An arginine projects from a helix of the transcriptional repressor TraM, offering a positive charge amid a site with several nonpolar side chains. TraM is the target here, and the binder is a nanobody.

Target: MELEDANVTKKVELRPLIGLTRGLPPTDLETITIDAIRTHRRLVEKADELFQALPETYKTGQACGGPQHIRYIEASIEMHAQMSALNTLYSILGFIPKVVVN

Starting nanobody: EVQLVESGGGLVQPGGSLRLSCAASGFTSFRATDIGWVRRAPGKGEELVAYIDIFSDFTWYADSVKGRFTISADISKNTAYLQMNSLRVEDTAVYYCARDPVNFTSRDDPDYWGQGTLVTVSS

Modelled complex:
Amino acid sequence: MELEDANVTKKVELRPLIGLTRGLPPTDLETITIDAIRTHRRLVEKADELFQALPETYKTGQACGGPQHIRYIEASIEMHAQMSALNTLYSILGFIPKVVVN
Amino acid sequence: EVQLVESGGGLVQPGGSLRLSCAASGFTSFRATDIGWVRRAPGKGEELVAYIDIFSDFTWYADSVKGRFTISADISKNTAYLQMNSLRVEDTAVYYCARDPVNFTSRDDPDYWGQGTLVTVSS
Repeated sequence: MELEDANVTKKVELRPLIGLTRGLPPTDLETITIDAIRTHRRLVEKADELFQALPETYKTGQACGGPQHIRYIEASIEMHAQMSALNTLYSILGFIPKVVVN
Repeated sequence: EVQLVESGGGLVQPGGSLRLSCAASGFTSFRATDIGWVRRAPGKGEELVAYIDIFSDFTWYADSVKGRFTISADISKNTAYLQMNSLRVEDTAVYYCARDPVNFTSRDDPDYWGQGTLVTVSS
């Protein structure tokens, strides 16, 4: 297996979000989008923390593999997937909502 | 101390181009932040022009500049750029580089600002 297998390609499909959110009141769609923004920021912070914790040889590409490297890659995968979902929600909503800080 | 320093502004004719730079220093992790450009024209409020979510490799543009402006970042230099093409008189403004911890969506954002660089588009 030199390339991705077929079961990986379907997880980047975003069209189900359009159907999943159909008919929602605008306020509920905005709530979902705001929650997704907060989740994305948490995932960025996690991925950055794991990257910074890697040994310097991993950051420069001199070393690879192992549990610590895998955890970083997994966090990075989650971060990018969440950004794709968030981008789709922005398109459905038609604007980037304001996050209320209380 | 976090600092953002803009450069690259100036006088240009309509249809011309400019490239703005935003040199960042003092960040714990430049790659994990959002950098944006906000402009303020005489007699108008602030307008978010573009931002980049660096680690996620996501860019956003205001409709007023979409297709004409391009935002980018060079992590190795801790620098963000705004390439402005097909400039119009209405693009005349002071352009500020800014950082926002919540994708430029918070009401009292951003939390760090540069001093601004003037862009004048005039015949």

All structures and outcomes are computed predictions, with no experiment to confirm them. Numbering is sequential along each chain and follows no antibody scheme. Substitutions are always in the binder, and only improvements are carried forward.

## Variant 1

Problem: Ala32 touches target Arg41 and Asp48, and Ser56 touches target His40 and Met83. If we make Ala32Phe+Ser56Asn, do we lose affinity?

Solution: Yes, predicted affinity falls sharply, and no reliable pose emerges. Either larger side chain may crowd the starting interface.

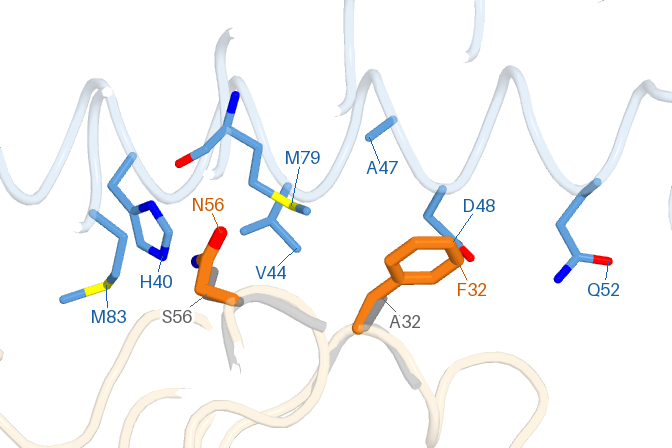
Ala32Phe+Ser56Asn is overlaid on the earlier pose near target His40, Asp48 and Met83, with old side chains gray, new ones orange and target residues blue. Throughout, dashed lines are the polar contacts of just the one model drawn; the description keeps to bonds found in a majority of the models.

## Variant 2

Problem: Arg31 rests against target Phe51, and Asp34 forms a salt bridge with target Arg41. What does Arg31Ile+Asp34Glu do to affinity?

Solution: It greatly reduces predicted affinity. The binder's placement is uncertain, so contacts cannot explain why.

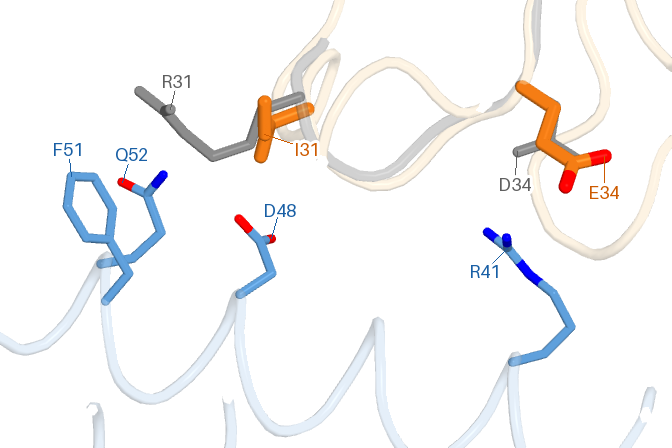
Arg31Ile+Asp34Glu is overlaid on the earlier pose near target Arg41 and Phe51.

## Variant 3

Problem: Phe55 in CDR2 covers target Val44, Ala47, Asp48 and Met79, while Phe104 in CDR3 has no lasting contact. Is Phe55Pro+Phe104Asp an improvement or a regression?

Solution: A large predicted improvement, and both substitutions are kept. The pose shifts: Pro55 retains target Val44 and Met79, while Asp104 meets target Lys98 and pairs backbones with Val99. Some CDR3 contacts disappear, but Arg31 gains a salt bridge to target Asp48. Compact proline and polar aspartate may together let the loops settle better.

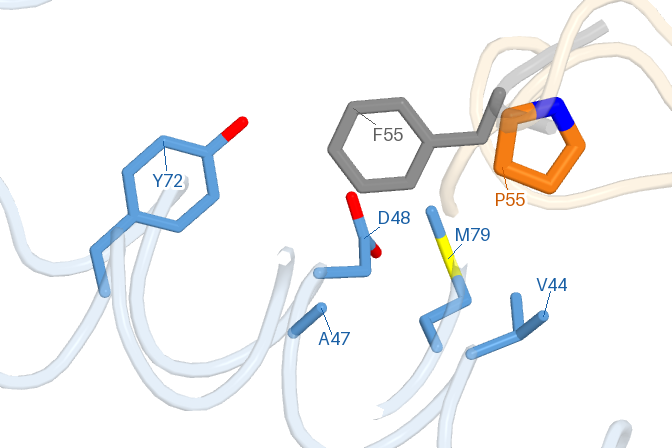
Phe55Pro is shown with target Val44, Ala47, Asp48 and Met79.

## Variant 4

Problem: Ala32 touches target Asp48, while Val102 touches target Ile96 and pairs backbones with Val99. Tighter or looser binding after Ala32Phe+Val102Leu?

Solution: Neither, really, in the prediction. Leu102 keeps valine's contacts, and Phe32 adds target Val44, Ala47 and Phe51. Arg31 loses its salt bridge, perhaps cancelling that gain.

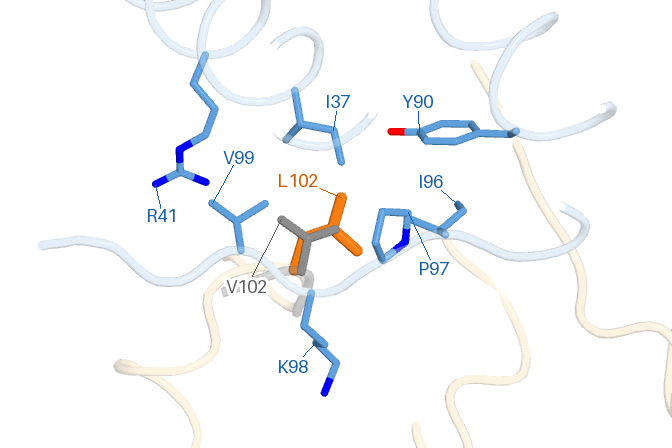
Val102Leu is shown with target Ile37, Ile96 and Val99.

## Variant 5

Problem: Phe58 lies against target Met83, Asn87 and Tyr90, and Asn103 grazes target Val99 and Val101. Does Phe58Leu+Asn103Trp cost affinity?

Solution: Yes, predicted affinity falls. Trp103 contacts both valines plus target Arg38 and Arg41, but Leu58 misses target Tyr90, suggesting that the aromatic ring at 58 matters.

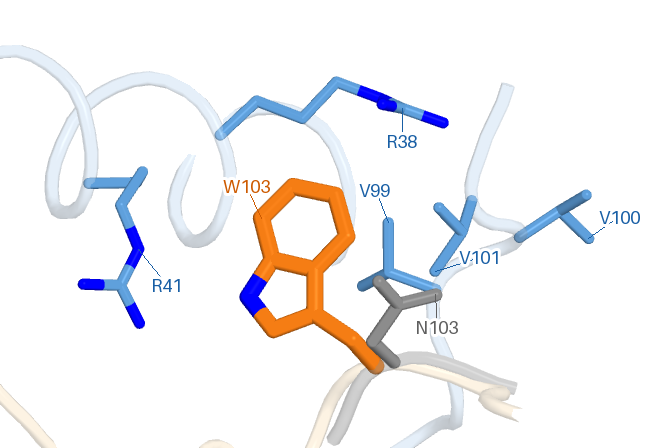
Asn103Trp is shown with target Arg38, Arg41, Val99 and Val101.

## Variant 6

Problem: Asp53 hydrogen-bonds to target His40 and touches Met83, while Asp104 holds target Lys98 and Val99. How does Asp53Tyr+Asp104Gly affect affinity?

Solution: Predicted affinity drops steeply, with no dependable pose. Tyrosine may be too bulky, or glycine may loosen CDR3.

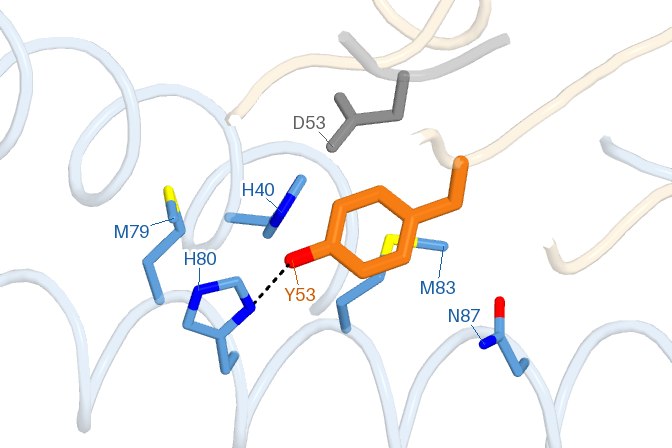
Asp53Tyr is shown with target His40 and Met83.

## Variant 7

Problem: Ser56 touches target Met83, and Asp104 lies along target Lys98 and Val99. Is Ser56Asp+Asp104Tyr an improvement over the best design so far, or a regression?

Solution: A large predicted regression, leaving the pose unresolved. Placing a charge beside methionine or removing one beside lysine could be responsible.

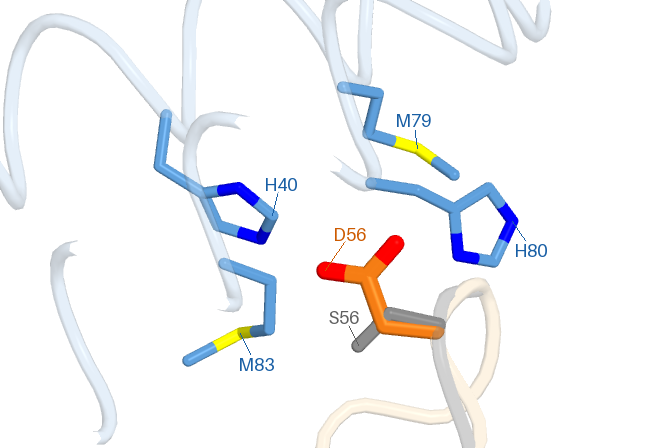
Ser56Asp is overlaid on the earlier pose near target His40 and Met83.

## Variant 8

Problem: Val102 contacts target Ile96 and Val99, while Asn103 only brushes target Val99 and Val101. Tighter or looser after Val102Leu+Asn103His?

Solution: Tighter, as modelled, and both substitutions are kept. Leu102 additionally reaches target Ile37, and His103 settles against both valines. Fuller coverage of this nonpolar patch probably helps.

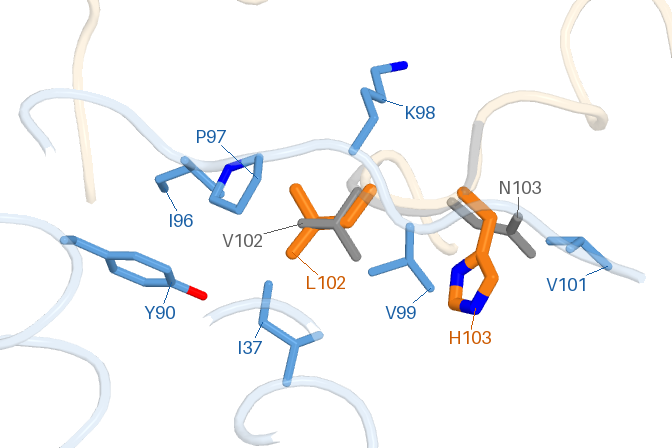
Val102Leu+Asn103His is shown with target Ile37, Ile96, Val99 and Val101.

## Variant 9

Problem: Leu102 contacts target Ile37, Ile96 and Val99, and Thr105 touches target Val101. If we make Leu102Val+Thr105Ser, do we lose affinity?

Solution: Yes, computed affinity falls. Val102 misses target Ile37, Ser105 loses steady contact, and Ala32's backbone bond to target Arg41 disappears. The smaller side chains likely bury less nonpolar surface.

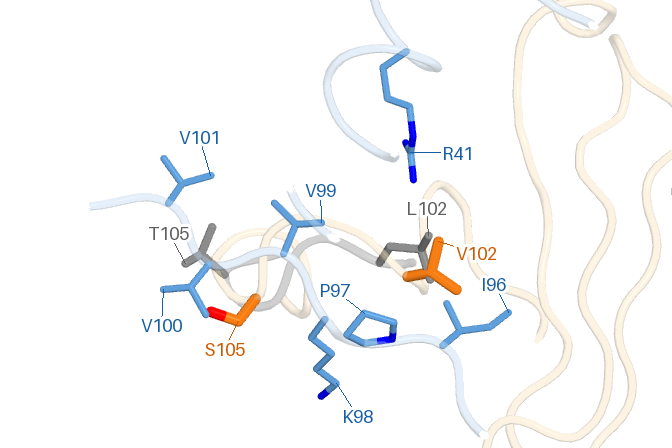
Leu102Val+Thr105Ser is shown with target Ile96, Val99 and Val101.

## Variant 10

Problem: Asp34 now only grazes target Arg41, while Asp104 engages target Lys98 and Val99. What does Asp34Asn+Asp104Asn do to affinity?

Solution: It sharply reduces predicted affinity. Asn34 still grazes the arginine, but Asn104 disengages. Since the shapes hardly change, lost negative charge is a plausible cause.

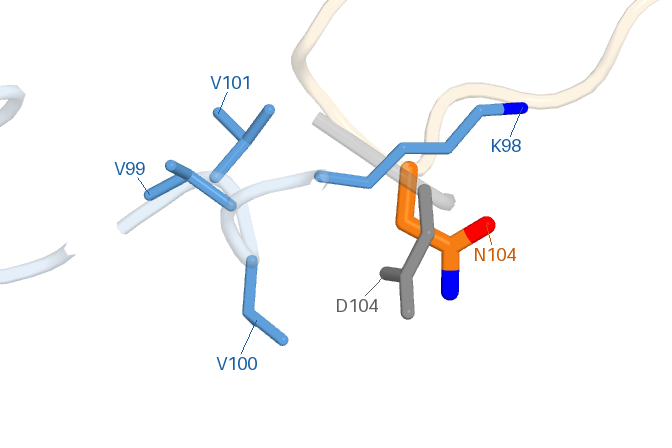
Asp104Asn is shown with target Lys98 and Val99.

## Variant 11

Problem: Ala32 meets target Arg41 and Asp48, and Phe58 spans target Lys11, Met83, Asn87 and Tyr90. Is Ala32Val+Phe58Gln an improvement or a regression?

Solution: A large predicted regression. Val32 trades target Arg41 for Val44, and Gln58 hydrogen-bonds to target Ser84 and Asn87 but leaves Lys11 and Tyr90. Binder Ser29 and Thr59 lose hydrogen bonds too. The new polar contacts apparently cannot compensate.

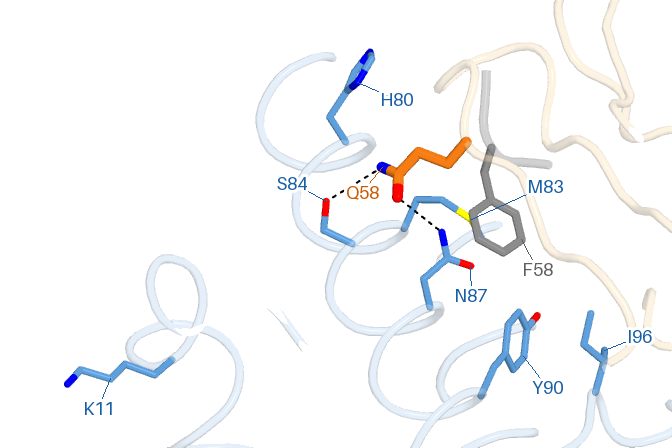
Phe58Gln is shown with target Met83, Ser84, Asn87 and Tyr90.

## Variant 12

Problem: Thr33 skims target Arg41, and Thr105 touches target Val101. Tighter or looser after Thr33Leu+Thr105Asn?

Solution: Predicted binding is about the same. Leu33 remains peripheral and Asn105 loses steady contact, while Asp34 settles against target Arg41. Neither threonine seems essential.

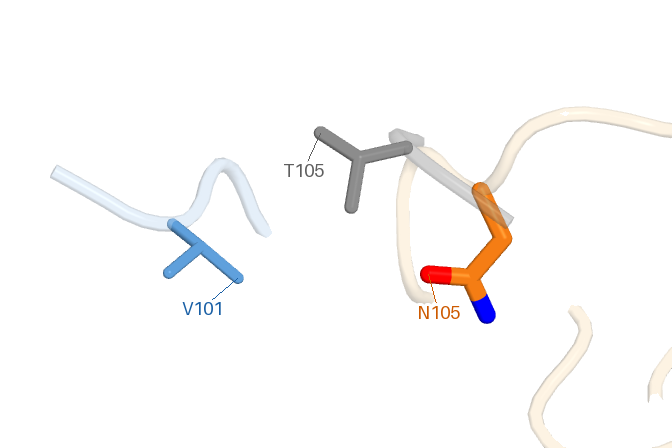
Thr105Asn is shown with target Val101.

## Variant 13

Problem: Arg31 and Asp53 form salt bridges with target Asp48 and Arg41, respectively. Do we lose affinity with Arg31Thr+Asp53Ile?

Solution: Yes, predicted affinity plunges, and no trustworthy pose remains. Removing both charge pairs is the likely reason.

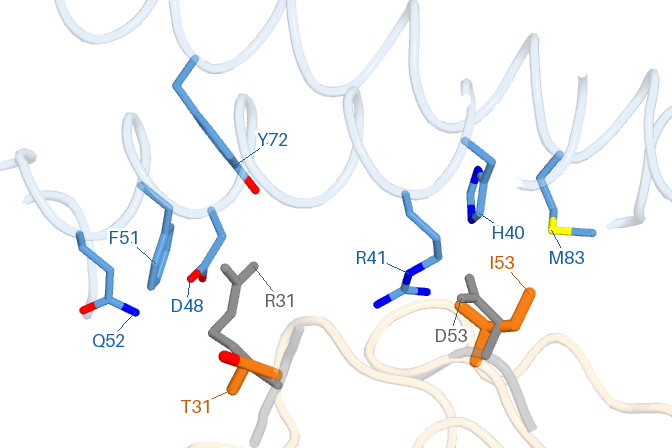
Arg31Thr+Asp53Ile is overlaid on the earlier pose near target His40, Arg41 and Asp48.

## Variant 14

Problem: Arg31 contacts target Asp48 and Phe51, and Thr33 brushes target Arg41. What does Arg31Lys+Thr33Ser do to affinity?

Solution: It greatly lowers predicted affinity. Lys31 keeps target Phe51 but lacks the salt bridge, and Ser33 makes no lasting contact. Target Arg41 exchanges binder Ala32 and Asp53 for Asp100, and binder Thr59 loses its backbone bond. Lysine may be unable to reproduce arginine's hydrogen-bonding geometry.

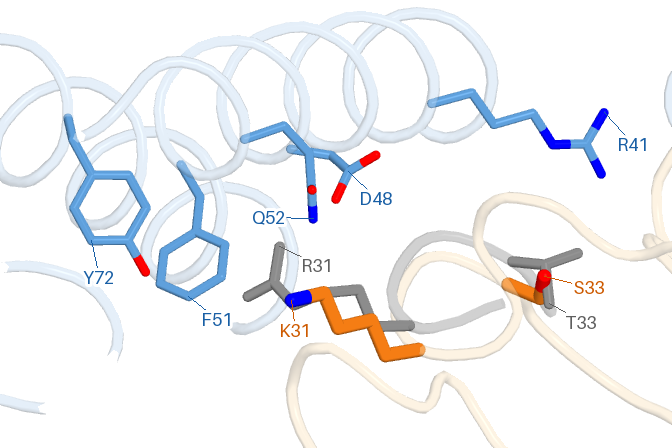
Arg31Lys+Thr33Ser is shown with target Arg41, Asp48 and Phe51.

## Variant 15

Problem: Ala32 touches target Asp48 and bonds through its backbone to target Arg41, which Thr33 grazes. Is Ala32Phe+Thr33Ser an improvement or a regression?

Solution: A predicted regression. Phe32 spreads over target Val44, Ala47, Asp48, Phe51 and Tyr72, while Ser33 disengages. Binder Asp100 and His103 pick up target Arg41, but Arg31 and Asp53 lose their salt bridges, which may outweigh the gains.

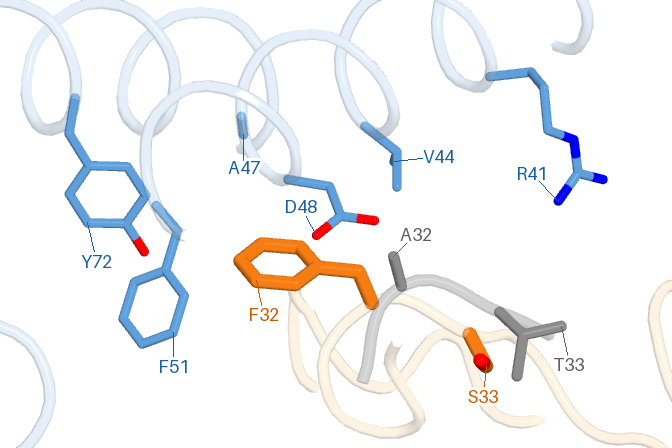
Ala32Phe+Thr33Ser is shown with target Arg41, Asp48, Phe51 and Tyr72.

## Variant 16

Problem: Ser29 hydrogen-bonds to target Asp48, as Thr59's backbone does to target Lys11. Tighter or looser after Ser29Tyr+Thr59Gln?

Solution: Far looser by prediction, without a credible pose. Tyrosine may not fit where serine bonds, though the two effects cannot be separated.

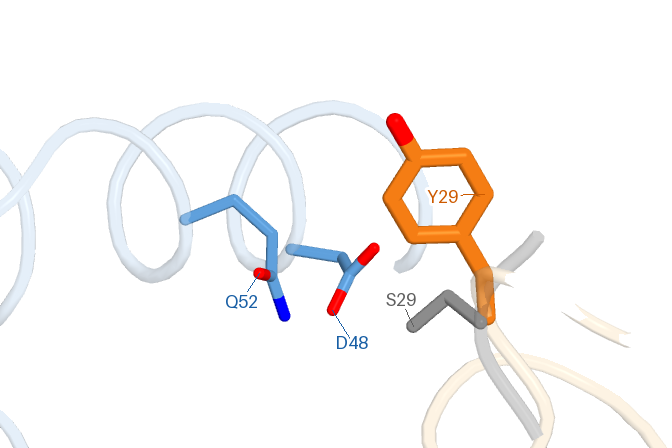
Ser29Tyr is shown with target Asp48 and Gln52.

## Variant 17

Problem: Ala32 and Asp53 both hold target Arg41, and Asp53 also bonds to target His40. Does Ala32Pro+Asp53Tyr cost affinity?

Solution: Yes, predicted affinity falls heavily, and the pose is uncertain. Proline may distort CDR1, while tyrosine removes the arginine's charge partner.

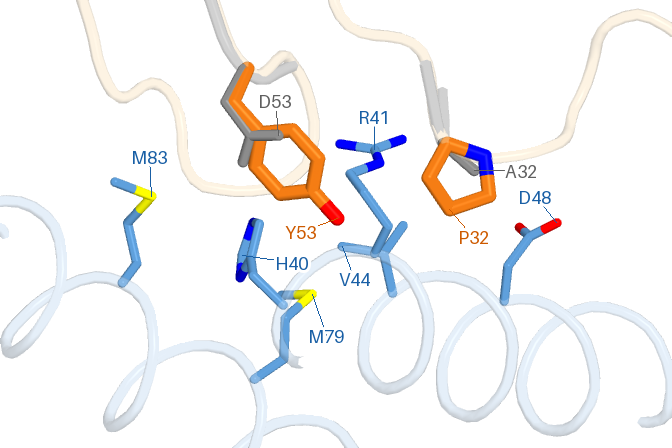
Ala32Pro+Asp53Tyr is overlaid on the earlier pose near target His40 and Arg41.

## Variant 18

Problem: Pro55 touches target Val44 and Met79, and Phe58 spans target Lys11, Met83, Asn87 and Tyr90. What does Pro55Leu+Phe58Trp do to affinity?

Solution: It reduces predicted affinity. Leu55 adds target Asp48 and Trp58 hydrogen-bonds to target Asn87, but among other shifts, Ala32 loses target Arg41 and Leu102 loses target Ile37. The extra bulk may displace neighbouring loops.

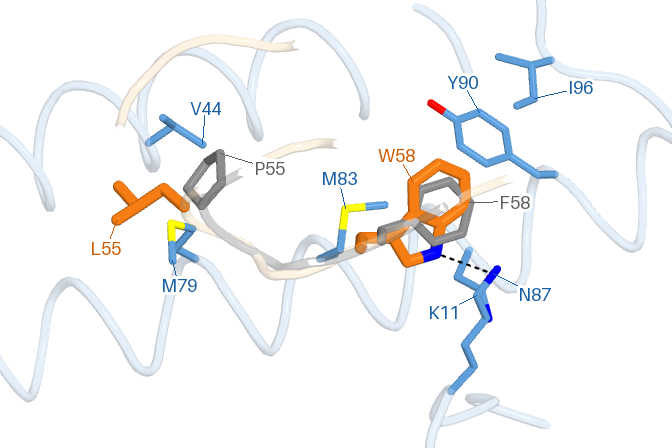
Pro55Leu+Phe58Trp is shown with target Val44, Met79, Asn87 and Tyr90.

## What TraM wants from a binder

The best design overall is variant 8, carrying Phe55Pro+Val102Leu+Asn103His+Phe104Asp. It is predicted to bind far better than the start, with moderate confidence in its modelled interface.

Final nanobody: EVQLVESGGGLVQPGGSLRLSCAASGFTSFRATDIGWVRRAPGKGEELVAYIDIPSDFTWYADSVKGRFTISADISKNTAYLQMNSLRVEDTAVYYCARDPLHDTSRDDPDYWGQGTLVTVSS

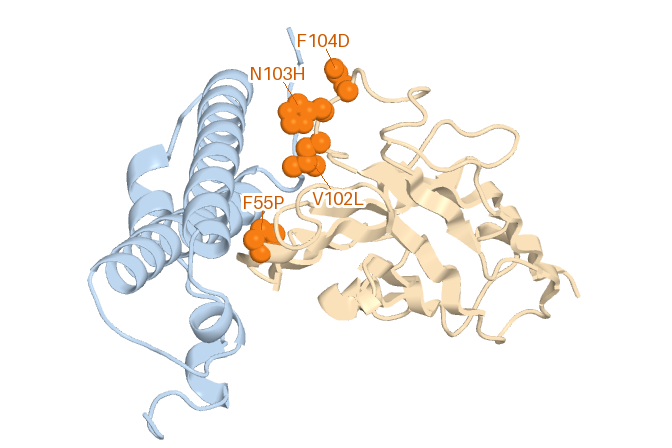
The final complex shows TraM in pale blue and the binder in pale orange, with side chains that differ from the start as orange spheres.

The predictions favor matched charges along the target helix: binder Arg31 against target Asp48, and binder Asp53 against target His40 and Arg41. Around them, they favor small Ser29, Ala32 and Ser56, compact Pro55, and aromatic Phe58 reaching target Tyr90. In CDR3, they favor Leu102 and His103 covering the target's isoleucines and valines, acidic Asp104 beside target Lys98, and backbone pairing with target Val99.

Because the substitutions come in pairs, each individual preference is an inference. Binder positions 33 and 105 appear to tolerate some change. The predictions disfavor removing the interface charges, replacing Phe58 with a nonaromatic side chain, and adding bulk that wins local contacts at the expense of existing salt bridges and backbone bonds.